Minibinder variants against mouse carbonyl reductase [NADPH] 2

The target was carbonyl reductase [NADPH] 2 from Mus musculus.

Target sequence: MKLNFSGLRALVTGAGKGIGRDTVKALHASGAKVVAVTRTNSDLVSLAKECPGIEPVCVDLGDWDATEKALGGIGPVDLLVNNAALVIMQPFLEVTKEAFDRSFSVNLRSVFQVSQMVARDMINRGVPGSIVNVSSMVAHVTFPNLITYSSTKGAMTMLTKAMAMELGPHKIRVNSVNPTVVLTDMGKKVSADPEFARKLKERHPLRKFAEVEDVVNSILFLLSDRSASTSGGGILVDAGYLAS

Starting binder sequence: REAEIERQKQDVMLLAQAAISENLNSGESDAPDDADALRATIAQIKVALRDPDPEVKAFVEAQLDAALEKLN

In silico complex, binder last:
Amino acid sequence: MKLNFSGLRALVTGAGKGIGRDTVKALHASGAKVVAVTRTNSDLVSLAKECPGIEPVCVDLGDWDATEKALGGIGPVDLLVNNAALVIMQPFLEVTKEAFDRSFSVNLRSVFQVSQMVARDMINRGVPGSIVNVSSMVAHVTFPNLITYSSTKGAMTMLTKAMAMELGPHKIRVNSVNPTVVLTDMGKKVSADPEFARKLKERHPLRKFAEVEDVVNSILFLLSDRSASTSGGGILVDAGYLAS
Amino acid sequence: REAEIERQKQDVMLLAQAAISENLNSGESDAPDDADALRATIAQIKVALRDPDPEVKAFVEAQLDAALEKLN
């Protein structure tokens, strides 16, 4: 499916790697002006070489004041992808203050902060918009030692619904994508041995993990006018895992 | 009981793969590159392995150690 985003400006967080980086590339190839936000400057430098004309912003989204300073004057944005996140694994009884605060600041509070700034501008300009929150299948199922991460992604489910409710009268749609395991090229190098990896894939009805491209395609669909009646929901890009 | 051990191995490895997947796809790791982000994630997984059967723990750690060797 080829989509056209000419004349629109997108902002993508967590833009340096994986899903975020490939979303920037796909939006750029589809005609959008793209603001690429991540904390790692070298990722932005390499991305700008691949996609001439993107607008790099280097900031740690876990830092509220730095984020406001970096993005407060960013100008008009029509499409927002909230992809920035991190995983810190700790058993519930051993979750530290630092891990808790870092996880919620990056995975949830920054989503509130960036979405407020972008939505406020859309409303002030009287234009429609689309926001996609990159969540996870662990918003809906969890595993041992993943409690802080799963909690932030579970909260994104309700955040998506609440934003869709409040922003809908302003023609702003808000949705999520919820991937299973998605292996980047580096992740494929370090996956389990081939025989055991097959067993893990067999836990998914489609007998595969999701590919980065599969998630990017769902993100672009939700950003596009092809999903004009879709708001407040989420797309499972989990190869059927949660249905099994 | 052998079927239970196999299921536990699968569950813990899915957890490990999910954690690796999320940290490599989000772009917000503190590590300077993908290989270092992956090493940090694997280190966290090993510390977090507390409650599996010792056979499950040994299996998962062997898989993670093999993954670390592929980075070198």
């Amino acid at each position: 499916m080829k989509l056209n985003f000419s004349g629109l400006r997108a902002l993508v967080t967590g833009a340096g790697k994986g899903i975020g980086r490939d979303t920037v590339k796909a939006l750029h190839a589809s005609g959008a002006k793209v603001v690429a936000v991540t904390r790692t400057n070298s990722d932005l430098v390499s991305l700008a070489k691949e996609c001439p004309g993107i607008e790099p912003v280097c900031v740690d989204l876990g830092d509220w004041d730095a984020t406001e300073k970096a993005l407060g004057g960013i100008g008009p944005v029509d499409l927002l992808v909230n992809n920035a996140a991190l995983v810190i694994m700790q058993p519930f009884l051993e979750v530290t203050k630092e891990a808790f605060d870092r996880s919620f600041s990056v995975n949830l509070r920054s989503v509130f902060q960036v979405s407020q700034m972008v939505a406020r501008d859309m409303i002030n300009r009287g234009v429609p918009g689309s926001i996609v929150n990159v969540s996870s299948m662990v918003a809906h199922v969890t595993f041992p030692n993943l409690i802080t991460y799963s909690s932030t992604k579970g909260a994104m489910t309700m955040l998506t619904k609440a934003m869709a409710m409040e922003l809908g009268p302003h023609k702003i749609r808000v949705n999520s994508v919820n991937p299973t395991v998605v292996l980047t090229d580096m992740g494929k190098k370090v996956s389990a041995d081939p025989e055991f990896a097959r067993k893990l894939k067999e836990r998914h009805p489609l007998r595969k993990f999701a590919e980065v491209e599969d998630v990017v395609n769902s993100i672009l669909f939700l950003l596009s006018d092809r999903s004009a009646s879709t708001s407040g929901g989420g797309i499972l890009v989990d190869a059927g895992y949660l249905a099994s | 009981r052998e079927a239970e051990i196999e299921r536990q191995k699968q569950d813990v490895m899915l957890l490990a793969q999910a954690a690796i997947s999320e940290n490599l796809n989000s772009g917000e790791s503190d590590a300077p590159d993908d290989a270092d982000a992956l090493r940090a994630t694997i280190a966290q997984i090993k510390v977090a392995l507390r409650d599996p059967d010792p056979e499950v723990k040994a299996f998962v750690e062997a898989q993670l150690d093999a993954a670390l060797e592929k980075l070198n």

All structures and binding effects here were computed, not measured, and may be mistaken.

Round 1 combined S21A, N23Y and D34E. Binder Ser21 and Asn23 had hydrogen-bonded to the target backbone at Val182 and Val87, respectively, and binder Asp34 had formed a salt bridge with target Lys17. With these mutations applied, predicted binding was reduced, so the starting design stayed. Both hydrogen bonds and the salt bridge disappeared, which probably contributed, though their separate costs were unknown.

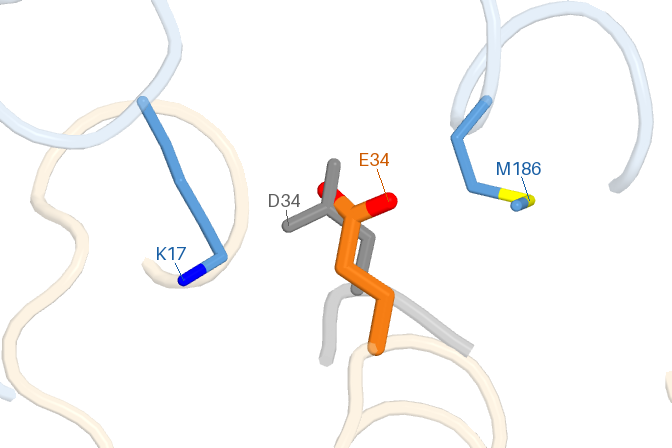
D34E beside target Lys17 and Met186, with the old side chain gray, the new one orange and target residues blue. Throughout, dashed lines are the polar contacts of just the one model drawn; the discussion ignores those that don't recur across predictions.

Round 2 made N25T and S26N at the end of helix 1, where Asn25 had hydrogen-bonded to the backbone of target Ile19 and Val182, and binder Ser26 to that of target Ala85. The binder was predicted to underperform the starting design. Both replacements still touched the target but lacked those side-chain bonds, suggesting that polar groups here needed a particular reach.

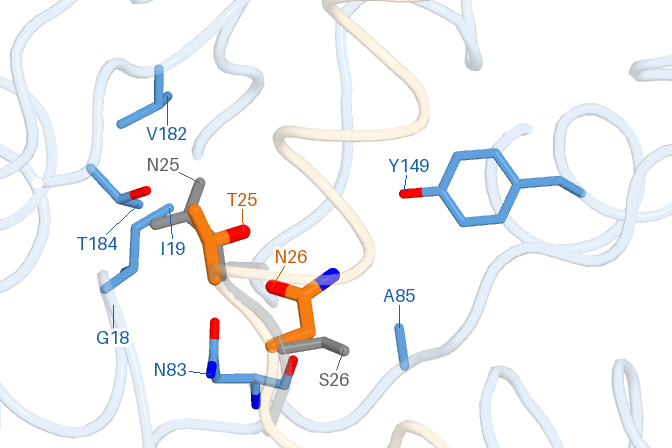
N25T and S26N among target Ile19, Ala85, Val182 and Thr184.

Round 3 paired L15A and A67I. Leu15 in binder helix 1 had rested against target Met89, Phe143 and Leu146, and Ala67 in helix 3 against target Val190. Binding was expected to increase greatly, and both mutations were carried forward. Ala15 sat against target Pro144 and Leu146, while Ile67 reached target Ala192 as well as Val190. Relief of crowding at the first site, fuller hydrophobic contact at the second, or both could have been responsible.

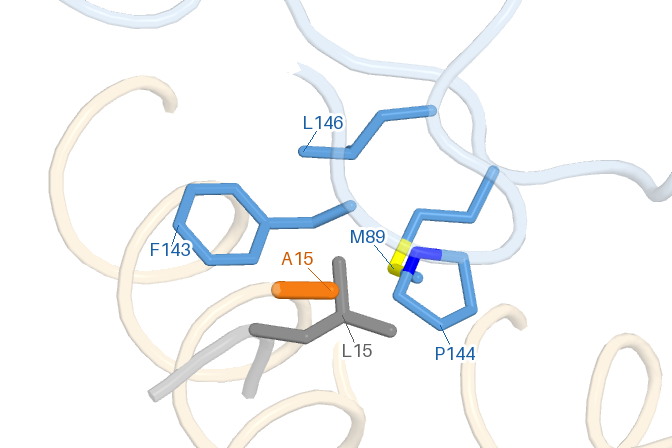
L15A with target Met89, Phe143, Pro144 and Leu146.

Round 4 tried S26E and I45V. Binder Ser26 had bonded to the backbone of target Ala85, and Ile45 in helix 2 had touched target Met89. The computed outcome was a loss of binding relative to the best design so far. Val45 kept its contact, whereas Glu26 lay against target Asn83, Ala84 and Ala85 without the hydrogen bond. A carboxylate cannot donate a bond as a hydroxyl can, which may have mattered.

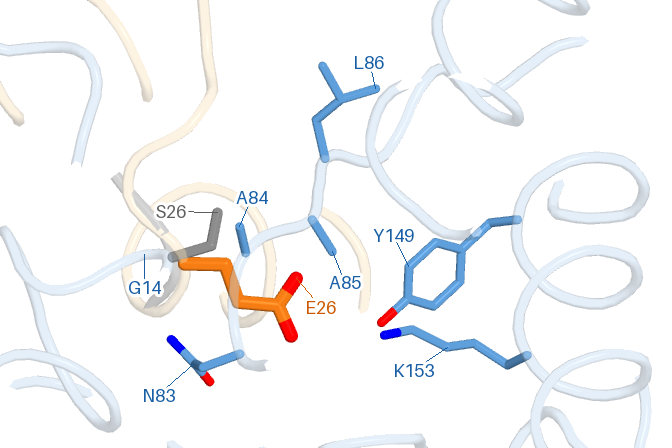
S26E near target Asn83, Ala84 and Ala85.

Round 5 introduced L24N, N25W and K70I. In the binder, Leu24 had only grazed the target, Asn25 had made its bonds to the target backbone, and Lys70 in helix 3 had bonded to the backbone of target Ser191. The variant was expected to bind more weakly than the best design so far. Trp25 lay against target Lys17, Thr184 and Met186, and binder Ile70 against target Val190 and Ala192. This packing apparently did not repay the lost hydrogen bonds.

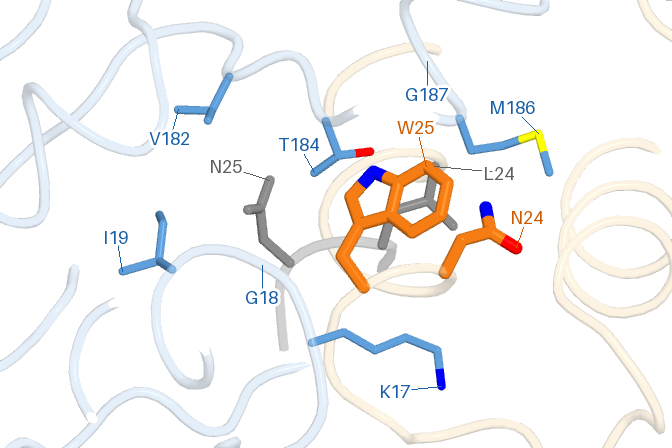
N25W and L24N with target Lys17, Ile19, Val182 and Met186.

Round 6 tested A15M and E28Q. Binder Ala15 had touched target Pro144 and Leu146, and Glu28, in the loop after helix 1, had hydrogen-bonded to target Thr38. When these went into the binder, predicted affinity fell. Met15 recovered the original leucine's contacts, while Gln28 traded the Thr38 bond for one from its own backbone to target Arg39. The result fitted a preference for a small residue at position 15, without isolating it.

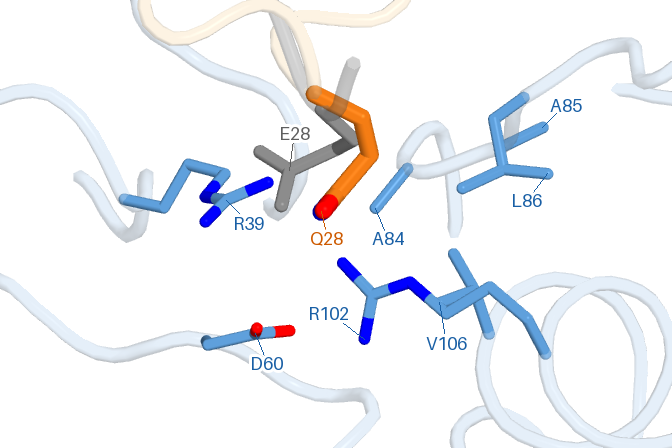
E28Q with target Arg39, Ala84, Ala85 and Val106.

Round 7 placed L14I, A16M and N25L in helix 1. Leu14 had nestled among target Phe143, Leu200, Arg203 and Tyr241, binder Ala16 had skimmed target Met89, and binder Asn25 had bonded to target Ile19 and Val182. With these applied, modelled binding was sharply reduced. Ile14 no longer reached Tyr241, Met16 added little, and Leu25 could not make side-chain hydrogen bonds. That last loss was a plausible cause, though altered packing at position 14 may have contributed.

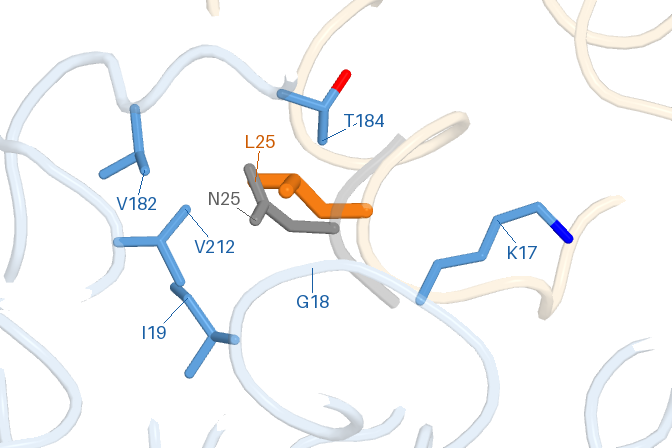
N25L among target Gly18, Ile19, Val182 and Thr184.

Round 8 assessed N23F alone, replacing a helix 1 asparagine that had bonded to the backbone of target Val87. The binder was predicted to perform like the best design so far, and the mutation was not kept. Phe23 leaned on target Lys17 instead, so the bond was presumably dispensable or offset by the new contact.

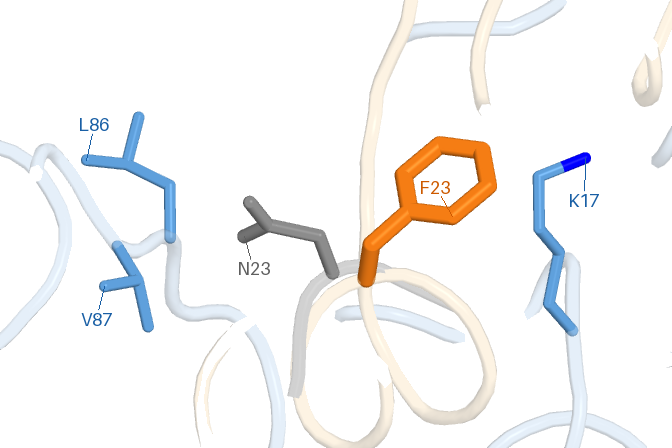
N23F with target Lys17, Leu86 and Val87.

Round 9 made Q17M in helix 1, where Gln17 had rested on target Val181. Binding was expected to stay level, and glutamine was retained. Met17 touched target Leu183 as well as Val181, suggesting that this site accepted either a polar or a nonpolar side chain of similar length.

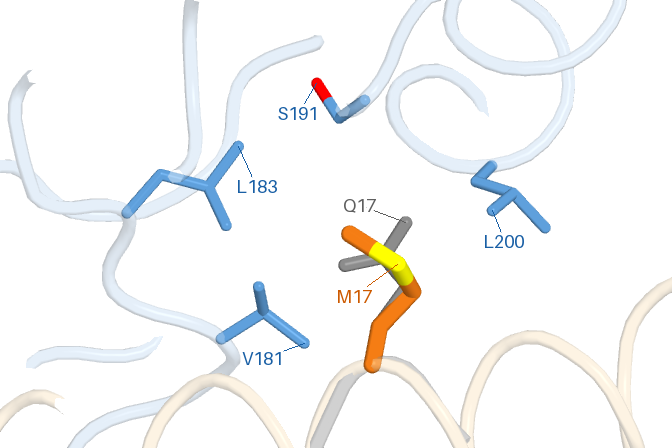
Q17M beside target Val181 and Leu183.

Round 10 combined E22L and S29E. Glu22 in helix 1 had lain along target Ala85, Leu86 and Val87 and hydrogen-bonded to target Tyr149, while Ser29 in the binder loop had made little contact. The predicted outcome was a loss of binding. Leu22 kept the same neighbors without the bond, and Glu29 remained peripheral, making the missing bond a likely explanation.

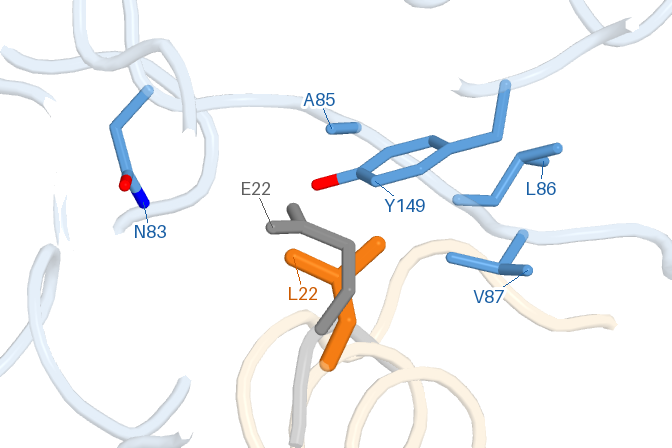
E22L with target Ala85, Leu86, Val87 and Tyr149.

Round 11 tried K9M, D30E and F59I. Lys9 in helix 1 and Phe59 in helix 3 had both touched target Phe196, and Asp30 in the binder loop had formed salt bridges with target Arg39 and Arg102. Weaker binding was expected of this variant. Met9 still met Phe196, but Ile59 had no lasting contact and Glu30 lost both bridges despite keeping its charge. Either loss could have accounted for the decline.

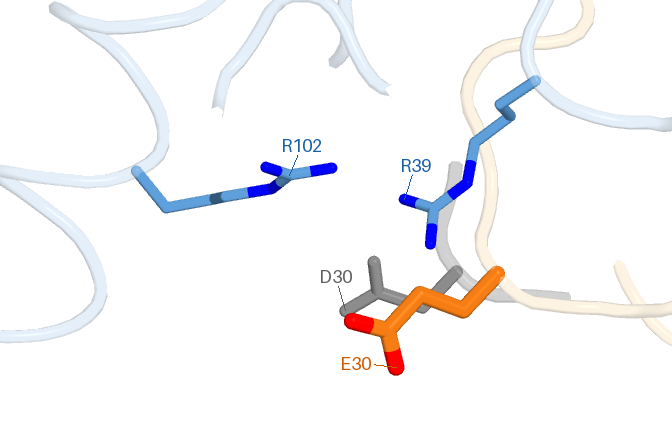
D30E with target Arg39 and Arg102.

Round 12 introduced D34F and A48L in helix 2 and L71M in helix 3. Asp34 had paired with target Lys17, the backbone of binder Ala48 had bonded to target Asn145, and binder Leu71 had covered target Met186 and Val190. With these in the binder, computed affinity fell steeply. Phe34 settled on Met186 and Val190, Met71 largely withdrew from them, and Leu48 met target Gln90. The salt bridge and backbone bond both vanished, and the added hydrophobic bulk seemingly could not compensate.

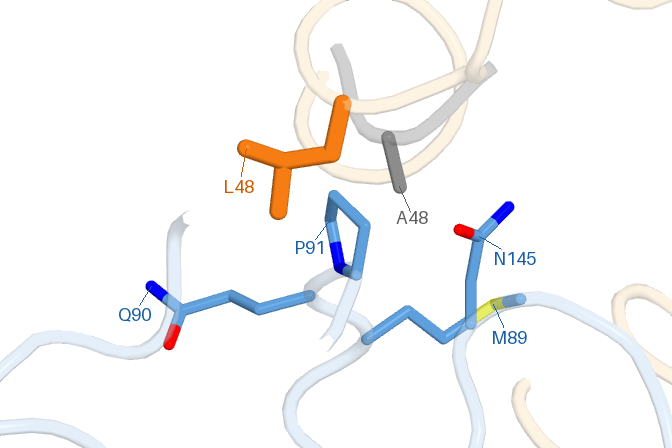
A48L near target Met89, Gln90, Pro91 and Asn145.

Round 13 tested D51T in the loop after helix 2, where Asp51 had no persistent contact with the target. With it applied, predicted binding was slightly enhanced, and it was carried forward. Thr51 also stayed clear of the target, so direct contacts did not explain the gain. The loop may have settled differently, since the backbone of binder Arg50 gained a bond to target Asn145.

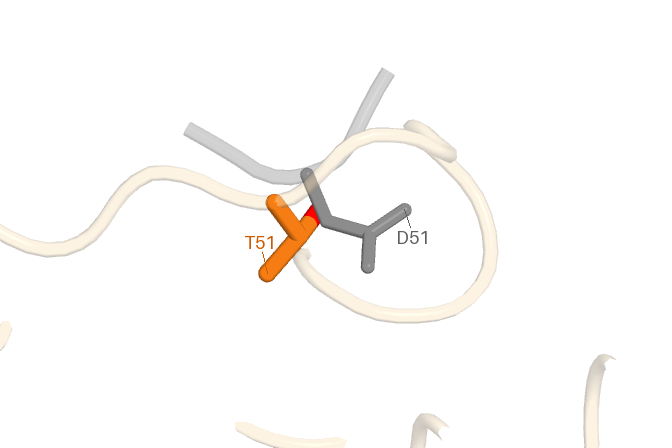
D51T, with no target residue near enough to be drawn.

Round 14 assessed A18I and A66I. Ala18 in helix 1 had brushed target Val87, Leu146 and Val181, and Ala66 in helix 3 had lacked a regular target partner. In the predictions, the binder performed about like the best design so far, and neither mutation was kept. Ile18 reached target Val138, Phe143 and Leu146, and binder Ile66 reached target Ala192, but the extra contact brought no evident benefit.

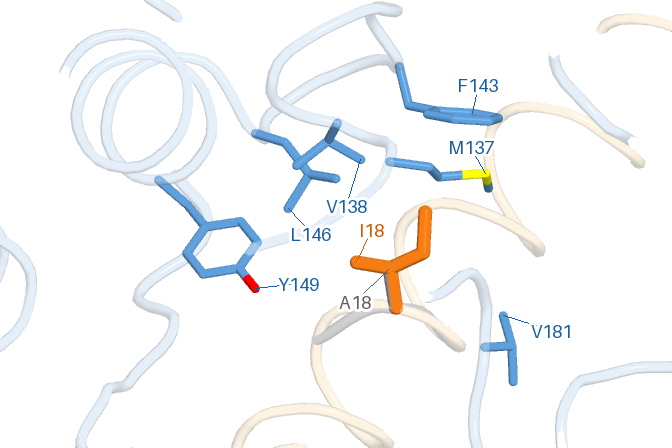
A18I with target Val138, Phe143 and Leu146.

Round 15 put V12Y, S21L and N25W into helix 1. Val12 had touched target Pro144, while binder Ser21 and Asn25 had both bonded to the backbone of target Val182. Binding was expected to decrease greatly. Tyr12 stayed on Pro144, Leu21 made only glancing contact, and Trp25 spread toward target Lys17 and Met186. Replacing two compact hydrogen-bonding side chains with bulky ones probably spoiled the fit.

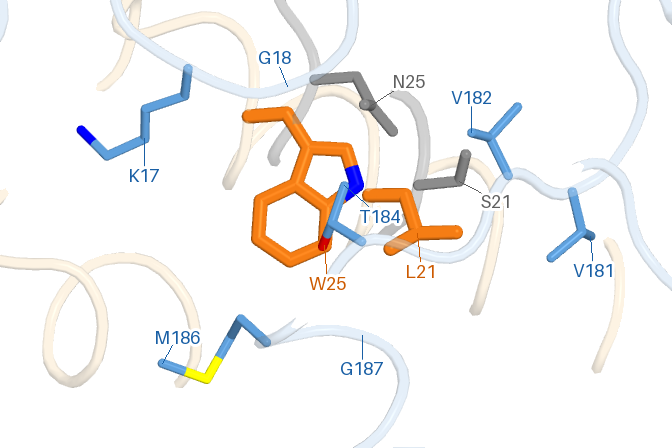
N25W and S21L among target Lys17, Val181, Val182 and Met186.

Round 16 combined E22Q, P52T and A66I. Binder Glu22 had bonded to target Tyr149, whereas neither Pro52 in the binder loop nor Ala66 had engaged the target consistently. The modelled outcome was no real change in binding, and the set was dropped. Gln22 preserved the bond, Thr52 grazed target Asn145, and Ile66 touched target Ala192 and Asp193. Hydrogen bonding thus seemed more important than charge at position 22.

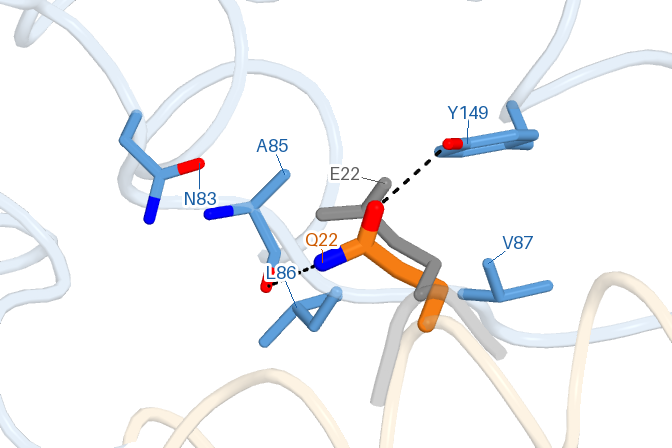
E22Q with target Ala85, Val87 and Tyr149.

Round 17 made E22I alone, again replacing the glutamate bonded to target Tyr149. The variant was expected to bind more weakly than the best design so far. Ile22 still touched target Ala85, Leu86, Val87 and Tyr149 but offered the tyrosine hydroxyl no partner. This agreed with the leucine and glutamine variants in pointing to a need for a polar tip.

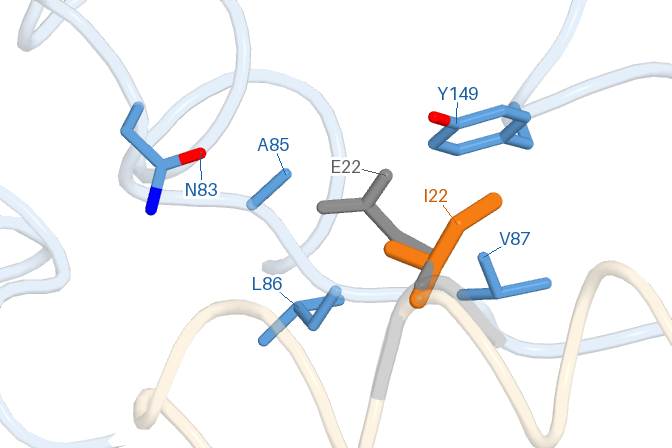
E22I with target Ala85, Leu86, Val87 and Tyr149.

Round 18 tried A18I, L38V and A66I. The two binder alanines had made little or no contact, and Leu38 in helix 2 had only skimmed target Met186 and Val190. When these went in, predicted affinity rose, and all three were carried forward. Ile18 packed against target Phe143 and Leu146, binder Ile66 met target Ala192 and Asp193, and binder Val38 remained marginal. Since the isoleucines alone had been neutral in round 14, L38V appeared to make the difference in their company, although its own contacts did not show why.

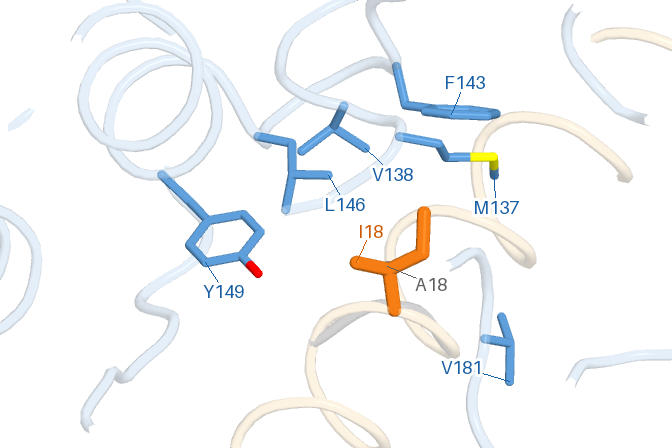
A18I beside target Phe143, Leu146 and Val181.

Round 19 introduced L14E, L24G and R50N. Binder Leu14 had packed against target Phe143, Leu200 and Arg203, binder Leu24 had touched target Met186, and Arg50 in the binder loop had paired with target Glu94. With these applied, predicted binding was reduced. Glu14 gained a salt bridge to Arg203 but left Leu200, Gly24 gave up Met186, and Asn50 lost the bridge to Glu94. The new charge pair presumably did not make up for these losses, and glycine may also have loosened the helix.

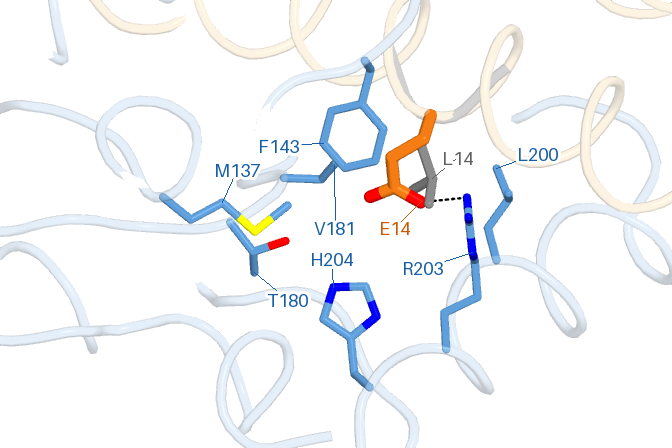
L14E with target Phe143, Leu200 and Arg203.

The best design overall came from round 18. It carried L15A, A18I, L38V, D51T, A66I and A67I, and was predicted to bind far better than the start.

Final binder sequence: REAEIERQKQDVMLAAQIAISENLNSGESDAPDDADAVRATIAQIKVALRTPDPEVKAFVEAQLDIILEKLN

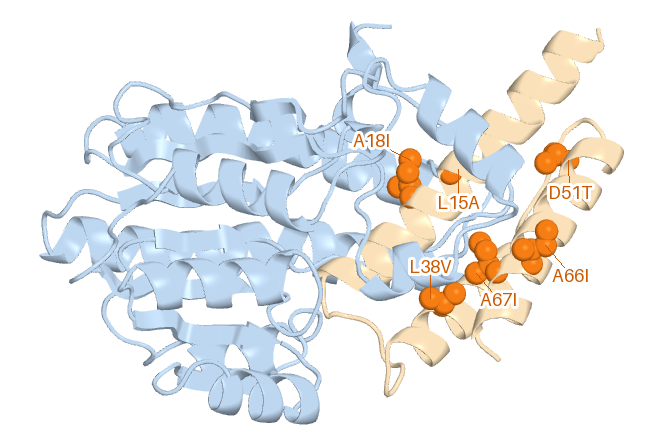
The final complex, with the target pale blue, the binder pale orange and side chains that differ from the start shown as orange spheres.

The predictions favored a binder with precisely placed polar groups near the end of helix 1: Ser21, Asn25 and Ser26 to bond with the target backbone, and glutamate or glutamine at position 22 to meet target Tyr149. Of these, only position 22 was tested alone, but every variant that replaced Asn25 fared worse. The favored designs also kept binder Asp30, Asp34 and Arg50 opposite target Arg39, Lys17 and Glu94, respectively.

Elsewhere the predictions favored hydrophobic side chains of suitable size. These were binder Leu14 against target Phe143 and Leu200, binder Phe59 against target Phe196, and binder Ile67 and Leu71 around target Val190, with small alanines at binder positions 15 and 48. Isoleucines at 18 and 66 gave a gain only together with valine at 38, and positions 17 and 23 tolerated the single changes tried. Although most of the evidence came from combined mutations, the predictions argued against replacing the polar anchors with hydrophobic bulk, lengthening the salt-bridging aspartates, or putting a charge at position 14.